# Substitutions in a minibinder against ZapA

The target is the cell division protein ZapA from Spirochaetales.

Target sequence: MGKLKIEMLGTSFTIQANEDNEYLEKLLGYYKRITDDVNKIDSIKNPLQTAILSGIMICDELYKEKQAKVAMENGEYVPVENDMDTLEIERRTQNMIDKIDKVL

Starting binder: NERERVAKEAKDYLIELLSILKENAESEEFIKAYKDIIKEIEEAEKTAKSDKELLRFYRDLILEADDEAISAIRHRRILEKFGGLLNANQ

Predicted starting complex, target first:
Amino acid sequence: MGKLKIEMLGTSFTIQANEDNEYLEKLLGYYKRITDDVNKIDSIKNPLQTAILSGIMICDELYKEKQAKVAMENGEYVPVENDMDTLEIERRTQNMIDKIDKVL
Amino acid sequence: NERERVAKEAKDYLIELLSILKENAESEEFIKAYKDIIKEIEEAEKTAKSDKELLRFYRDLILEADDEAISAIRHRRILEKFGGLLNANQ
Repeated sequence: MGKLKIEMLGTSFTIQANEDNEYLEKLLGYYKRITDDVNKIDSIKNPLQTAILSGIMICDELYKEKQAKVAMENGEYVPVENDMDTLEIERRTQNMIDKIDKVL
Repeated sequence: NERERVAKEAKDYLIELLSILKENAESEEFIKAYKDIIKEIEEAEKTAKSDKELLRFYRDLILEADDEAISAIRHRRILEKFGGLLNANQ
């Protein structure tokens, strides 16, 4: 049972989940990156708007990941979409870093 | 050798990340990041004294380019998908 203290967007609270702390911290870190990107939009000055749009961005990324998974299962090469899949880039970057670290 | 092979792959991937950043750069901030990383590549290739040192520079540059490319994609997505909604509140 993991615990996560969340301090962001003007609020602070703690959650518990049937996950370890390291996993929960990775989720929070990922969410914070998204909210930071949304906060770069000058017209968004309400933390609630930031949180809602961040959630929609996550839904968009999840939907695109599901589409990519279906295409791969059908034997299709998943081309880089015009919108680019940030989850795929993160995955490819980590793979390259791991390959580099093996030979350093 | 293996380090040379991986260094070539690392540079190729770094160039791919920079292409993604350039294609998605909608603001001067992202354009500047692209130019700054290009300068860092040139400096690293000029000053590296070994394949290991060069590979370490590529590693660091890949992480930087990854962050900038992902941020540029997200920023562009926000403008393309939600820009109309944000302006409509004006």

All structures and binding effects here are computed, not measured, and could be mistaken.

## H75→V and G84→L

Binder H75 in helix 3 and G84 in the following loop have no steady target contacts. Does predicted binding go up, down or stay flat with H75→V and G84→L?

Up, and both carry forward. V75 rests against target D37, while L84 grazes target I41, S43 and L53. Binder S27 and E28 also gain hydrogen bonds to target K40 and D42. Added nonpolar contact may help, though neither substitution is tested alone.

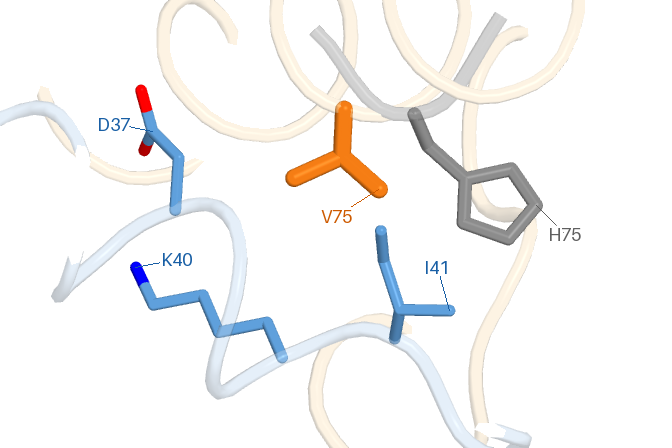
H75→V beside target D37, K40 and I41, with the old side chain gray, the new one orange and the target blue. In every panel, a dashed line is a polar contact in that particular model; only those that persist from model to model count as bonds in the text.

## S27→N

Binder loop residue S27 hydrogen-bonds to the backbone of target K40. Would you expect S27→N to loosen the modelled hold?

Yes, it loosens, so serine stays. N27 keeps the bond, but binder E28 loses its backbone bond to target D42, and binder E29 leaves target K40. The larger side chain may displace its neighbours.

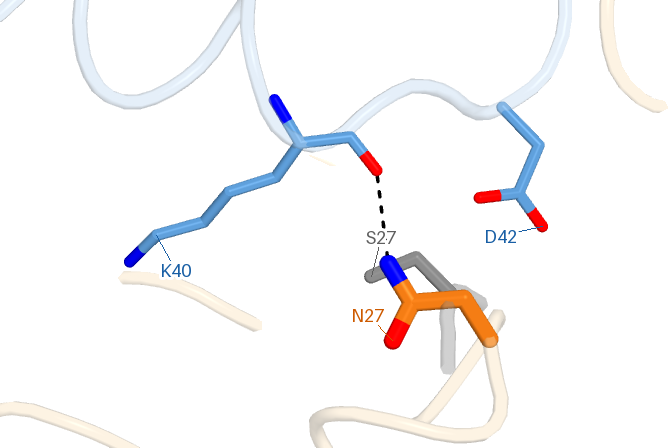
S27→N with target K40 and D42.

## Y13→F, E28→R, K46→R and L85→P

Binder Y13 in helix 1 lies against target R92, T93 and M96, hydrogen-bonding to I89 and T93. In helix 2, binder E28 sits near the like-charged target D42. Binder K46 (helix 2) and L85 (loop) lack steady contacts. Are Y13→F, E28→R, K46→R and L85→P predicted to be favourable?

Yes, and all carry forward. F13 keeps the packing without the hydrogen bonds, R28 forms a salt bridge with target D42, P85 meets target S43, and R46 stays free. Turning repulsion into attraction is a plausible reason, but the credit belongs to the group.

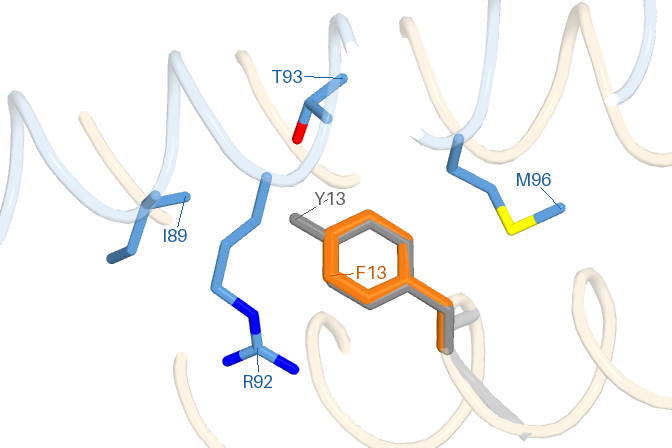
Y13→F with target I89, R92, T93 and M96.

## E9→D, L63→F, E68→D and R74→M

Binder E9 in helix 1 touches target M96 and pairs with K99. In helix 3, binder L63 contacts target I97, E68 brushes target K40, and R74 lies against target R33 and D37. Which way do E9→D, L63→F, E68→D and R74→M move predicted binding?

Down, and none is kept. D9 and F63 retain their partners, but D68 loses contact and M74 only skims target D37 and T86. Binder P85 leaves target S43. Removing the positive charge beside target D37 may contribute.

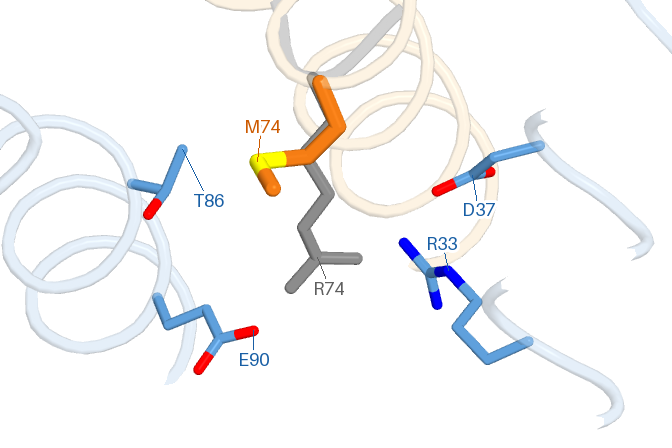
R74→M with target R33, D37, T86 and E90.

## E2→R and E9→D

Binder E2 starts helix 1 against target V103, and binder E9 contacts target M96 and K99. Should E2→R with E9→D loosen the predicted hold?

No, it is about unchanged, and the best design so far stands. R2 still touches target V103. The shorter D9 loses target M96 but keeps the salt bridge, which may be enough.

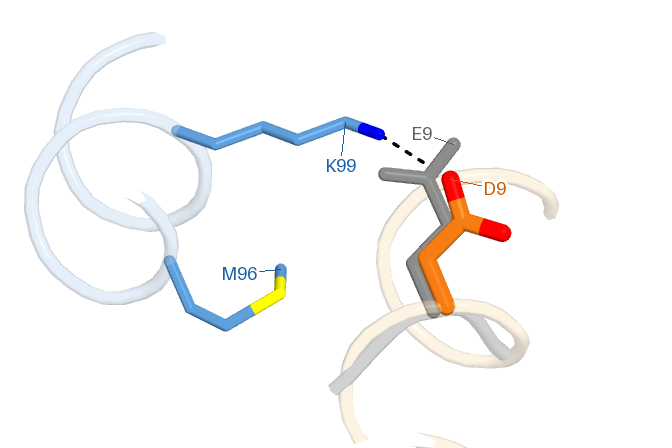
E9→D with target M96 and K99.

## E2→Y

Binder E2 touches only target V103. Is E2→Y a favourable change in the prediction?

It is neutral and is not adopted. Y2 keeps that contact, and binder E68 gains a salt bridge to target K40. Position 2 seems tolerant of very different side chains.

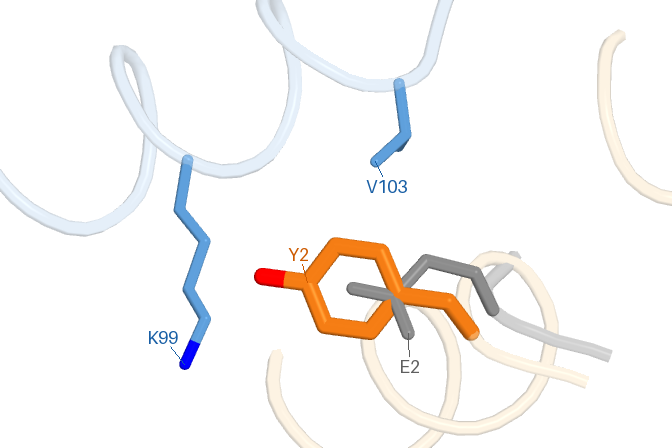
E2→Y with target K99 and V103.

## E2→Q, D66→G, I70→V and I73→R

Binder E2 touches target V103. In helix 3, binder D66 hydrogen-bonds to target T93, I70 contacts target T86, I89 and E90, and I73 meets target T86. Up, down or flat: what is predicted for E2→Q, D66→G, I70→V and I73→R?

Sharply down, so all are dropped. Q2 and V70 keep their partners, and R73 adds contacts with target I89 and the M84 backbone. However, G66 loses the hydrogen bond, and binder S27 and R28 lose their bonds to the target. Glycine may also destabilise the helix.

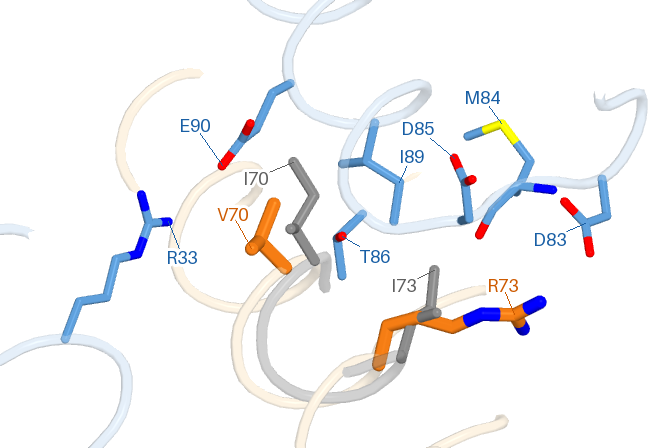
I70→V and I73→R with target R33, D83, M84, D85, T86, I89 and E90.

## E9→D and I20→T

In helix 1, binder E9 contacts target M96 and K99, while binder I20 leans on target I89. Would E9→D with I20→T weaken the modelled grip?

No, it hardly changes, and neither is kept. D9 retains both partners, while the smaller, polar T20 only brushes target I89, suggesting that this contact contributes little.

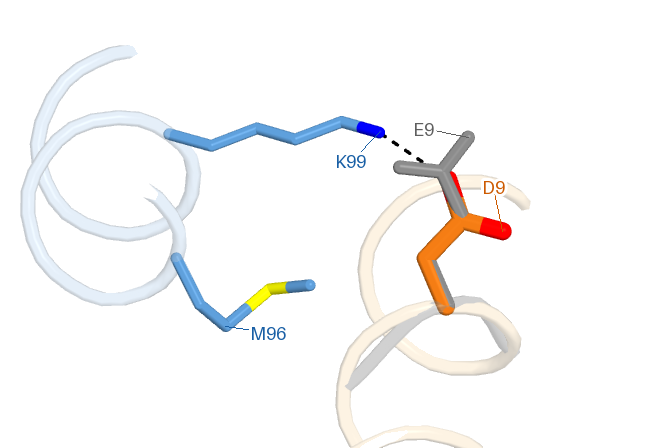
E9→D with target M96 and K99.

## E9→F, E16→Q, S71→Y and K81→A

Binder E9 and E16 (helix 1) and K81 (helix 3) form salt bridges with target K99, R92 and D60, respectively. Binder S71 (helix 3) hydrogen-bonds to target D37 and K40. Are E9→F, E16→Q, S71→Y and K81→A computed to favour binding?

No, they are strongly unfavourable and are discarded. F9 touches only target M96, Q16 hydrogen-bonds to target R92, and A81 loses contact. Y71 reaches target R33, I34 and D37, while binder S27 and R28 lose their bonds. The missing salt bridges, tyrosine's bulk or both could be responsible.

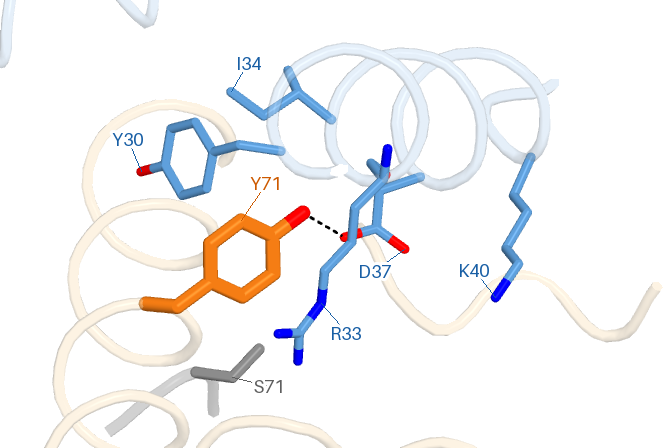
S71→Y with target Y30, R33, I34, D37 and K40.

## D66→L and L79→W

In helix 3, binder D66 hydrogen-bonds to target T93, and binder L79 contacts target I41. Do D66→L and L79→W send predicted binding up, down or nowhere?

Far down, and neither is kept. L66 touches target I89, E90 and T93 but cannot make the hydrogen bond. W79, perhaps too large, loses steady contact, and binder R77 loses its salt bridge to target D85. Either substitution could explain the fall.

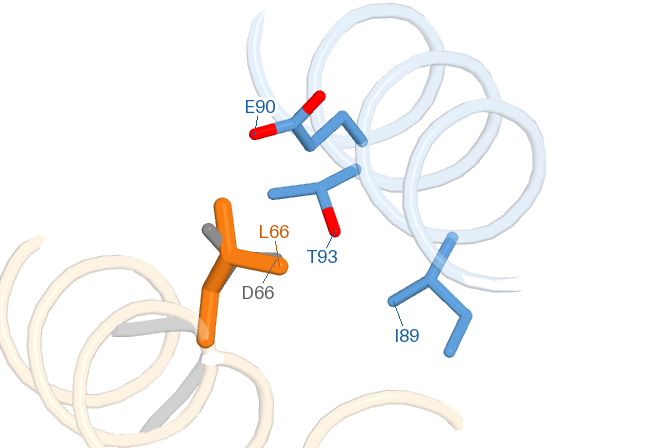
D66→L with target I89, E90 and T93.

## R3→D, K52→M, L55→I and I73→V

Binder R3 in helix 1 hydrogen-bonds to the backbone of target V103. In helix 3, binder K52 touches target L104, L55 touches target I100 and L104, and I73 touches target T86. Would you expect R3→D, K52→M, L55→I and I73→V to loosen the hold?

Yes, the predicted hold is far weaker, so the variant is dropped. It has no reliable placement from which to read contacts. Disturbing the cluster around the target's C-terminal end is one possible cause.

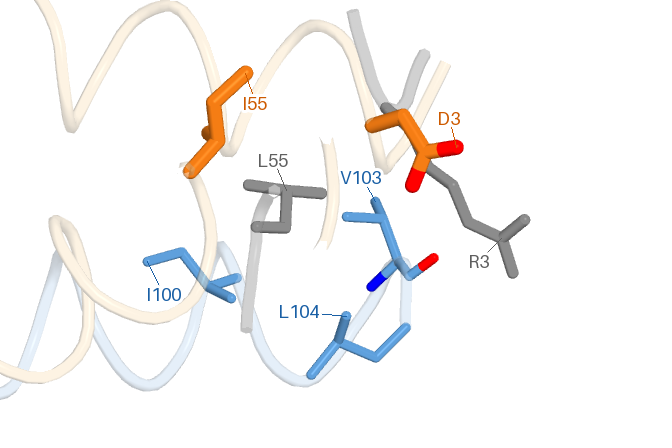
L55→I and R3→D laid onto the earlier design's pose, with target I100, V103 and L104.

## E29→Y

Binder E29 in helix 2 lies against target K40. Is E29→Y predicted to be favourable?

Yes, and it carries forward. Y29 touches the same residue, so the list of contacts does not explain the gain. An aromatic ring may cover lysine's long side chain better.

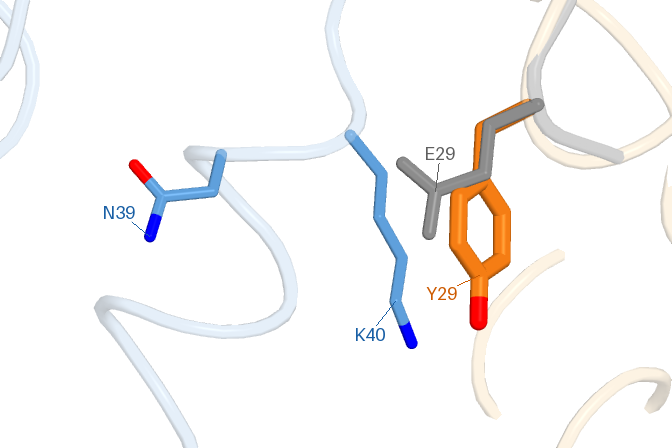
E29→Y with target N39 and K40.

## E2→V, E9→D, Y29→T and R59→A

Binder E2 touches target V103, E9 target M96 and K99, and Y29 target K40. Binder R59 in helix 3 lies across target I97 and I100 and pairs with D101. How do E2→V, E9→D, Y29→T and R59→A move predicted binding?

Steeply down, with no trustworthy bound arrangement, and all are dropped. Earlier variants tolerate D9 and changes at position 2, so suspicion falls on losing the tyrosine ring or arginine's packing and charge.

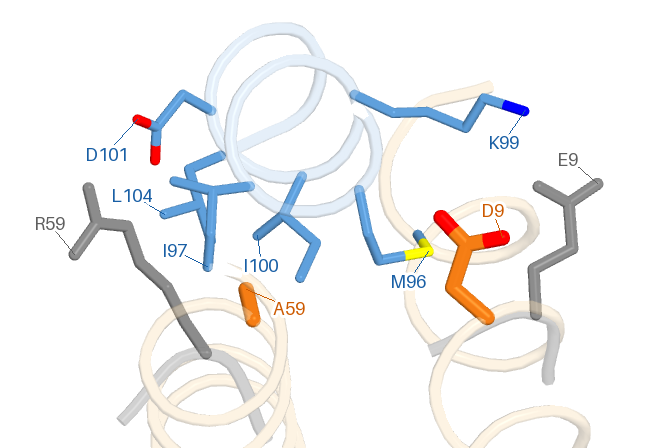
R59→A and E9→D laid onto the earlier design's pose, with target M96, I97, K99, I100, D101 and L104.

## S27→N beside R28 and Y29

Binder S27 still bonds to the backbone of target K40, but now has different neighbours. Does S27→N loosen the modelled hold here?

Yes, and serine stays. N27 keeps its bond, but binder R28 loses its backbone bond and packing with target D42. New contacts from binder E68 and A88 evidently do not compensate. The repeated loss suggests that serine better positions residue 28.

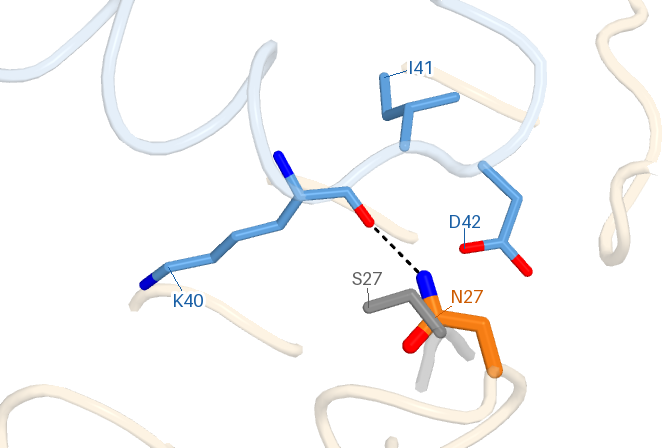
S27→N with target K40, I41 and D42.

## I62→L and L63→I

Binder I62 and L63 in helix 3 both contact target I97. Are I62→L and L63→I favourable in the model?

They are neutral and are not kept. L62 shifts to target M96, which binder A10 also reaches, while I63 stays on target I97. Similar hydrophobic side chains seem to serve equally well.

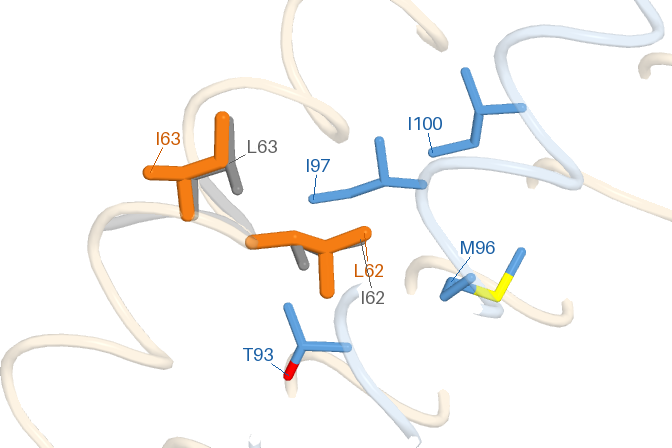
I62→L and L63→I with target T93, M96, I97 and I100.

## I70→N

Binder I70 in helix 3 contacts target T86, I89 and E90. With I70→N, is predicted binding up, down or flat?

Flat, so isoleucine stays. The polar N70 touches only target T86, suggesting that the other contacts are dispensable.

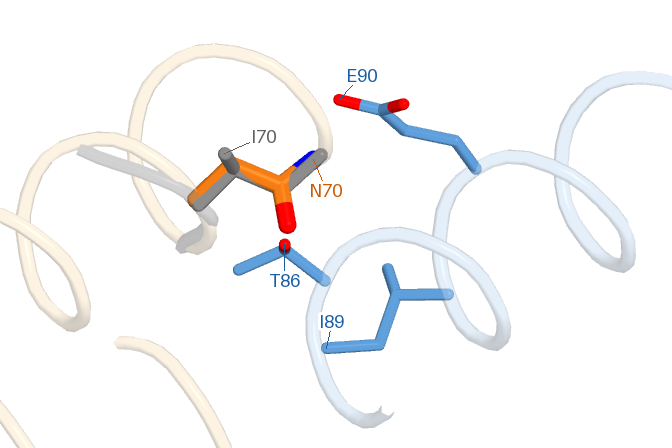
I70→N with target T86, I89 and E90.

## What ZapA wants from a binder

The best design overall carries Y13→F, E28→R, E29→Y, K46→R, H75→V, G84→L and L85→P. Its modelled interface is confident, and it is predicted to bind far better than the start.

Final binder: NERERVAKEAKDFLIELLSILKENAESRYFIKAYKDIIKEIEEAERTAKSDKELLRFYRDLILEADDEAISAIRVRRILEKFGLPLNANQ

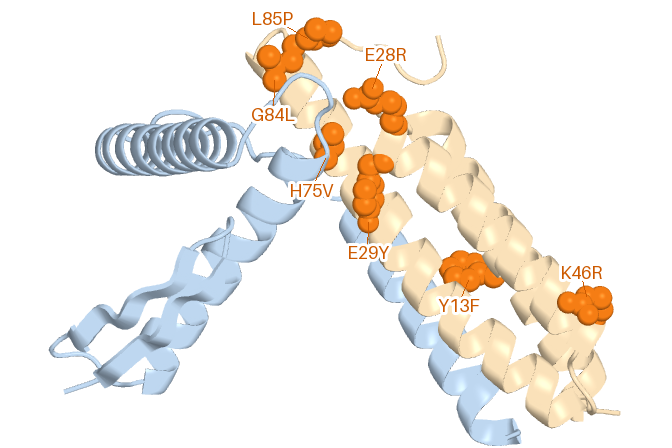
The final complex, with the target pale blue, the binder pale orange and side chains that differ from the start as orange spheres.

The predictions favour nonpolar contact along target M96, I97, I100, V103 and L104, supplied by binder V6, A10, F13, L55, I62 and L63. Binder I78, L79, F82 and L84 cover another hydrophobic patch, formed by target I41, L53, I56 and M57.

Near target K40 and D42, single substitutions support serine over asparagine at binder position 27 and tyrosine over glutamate at 29. Arginine at 28 complements target D42, though it arrives with other changes.

The predictions also favour keeping binder R3, R59, D66, S71, R74 and K81 for their hydrogen bonds and salt bridges, and avoiding bulky rings at 71 and 79. That evidence comes only from combined substitutions. Binder positions 2, 20 and 70 appear more forgiving, as does an acid of either length at 9.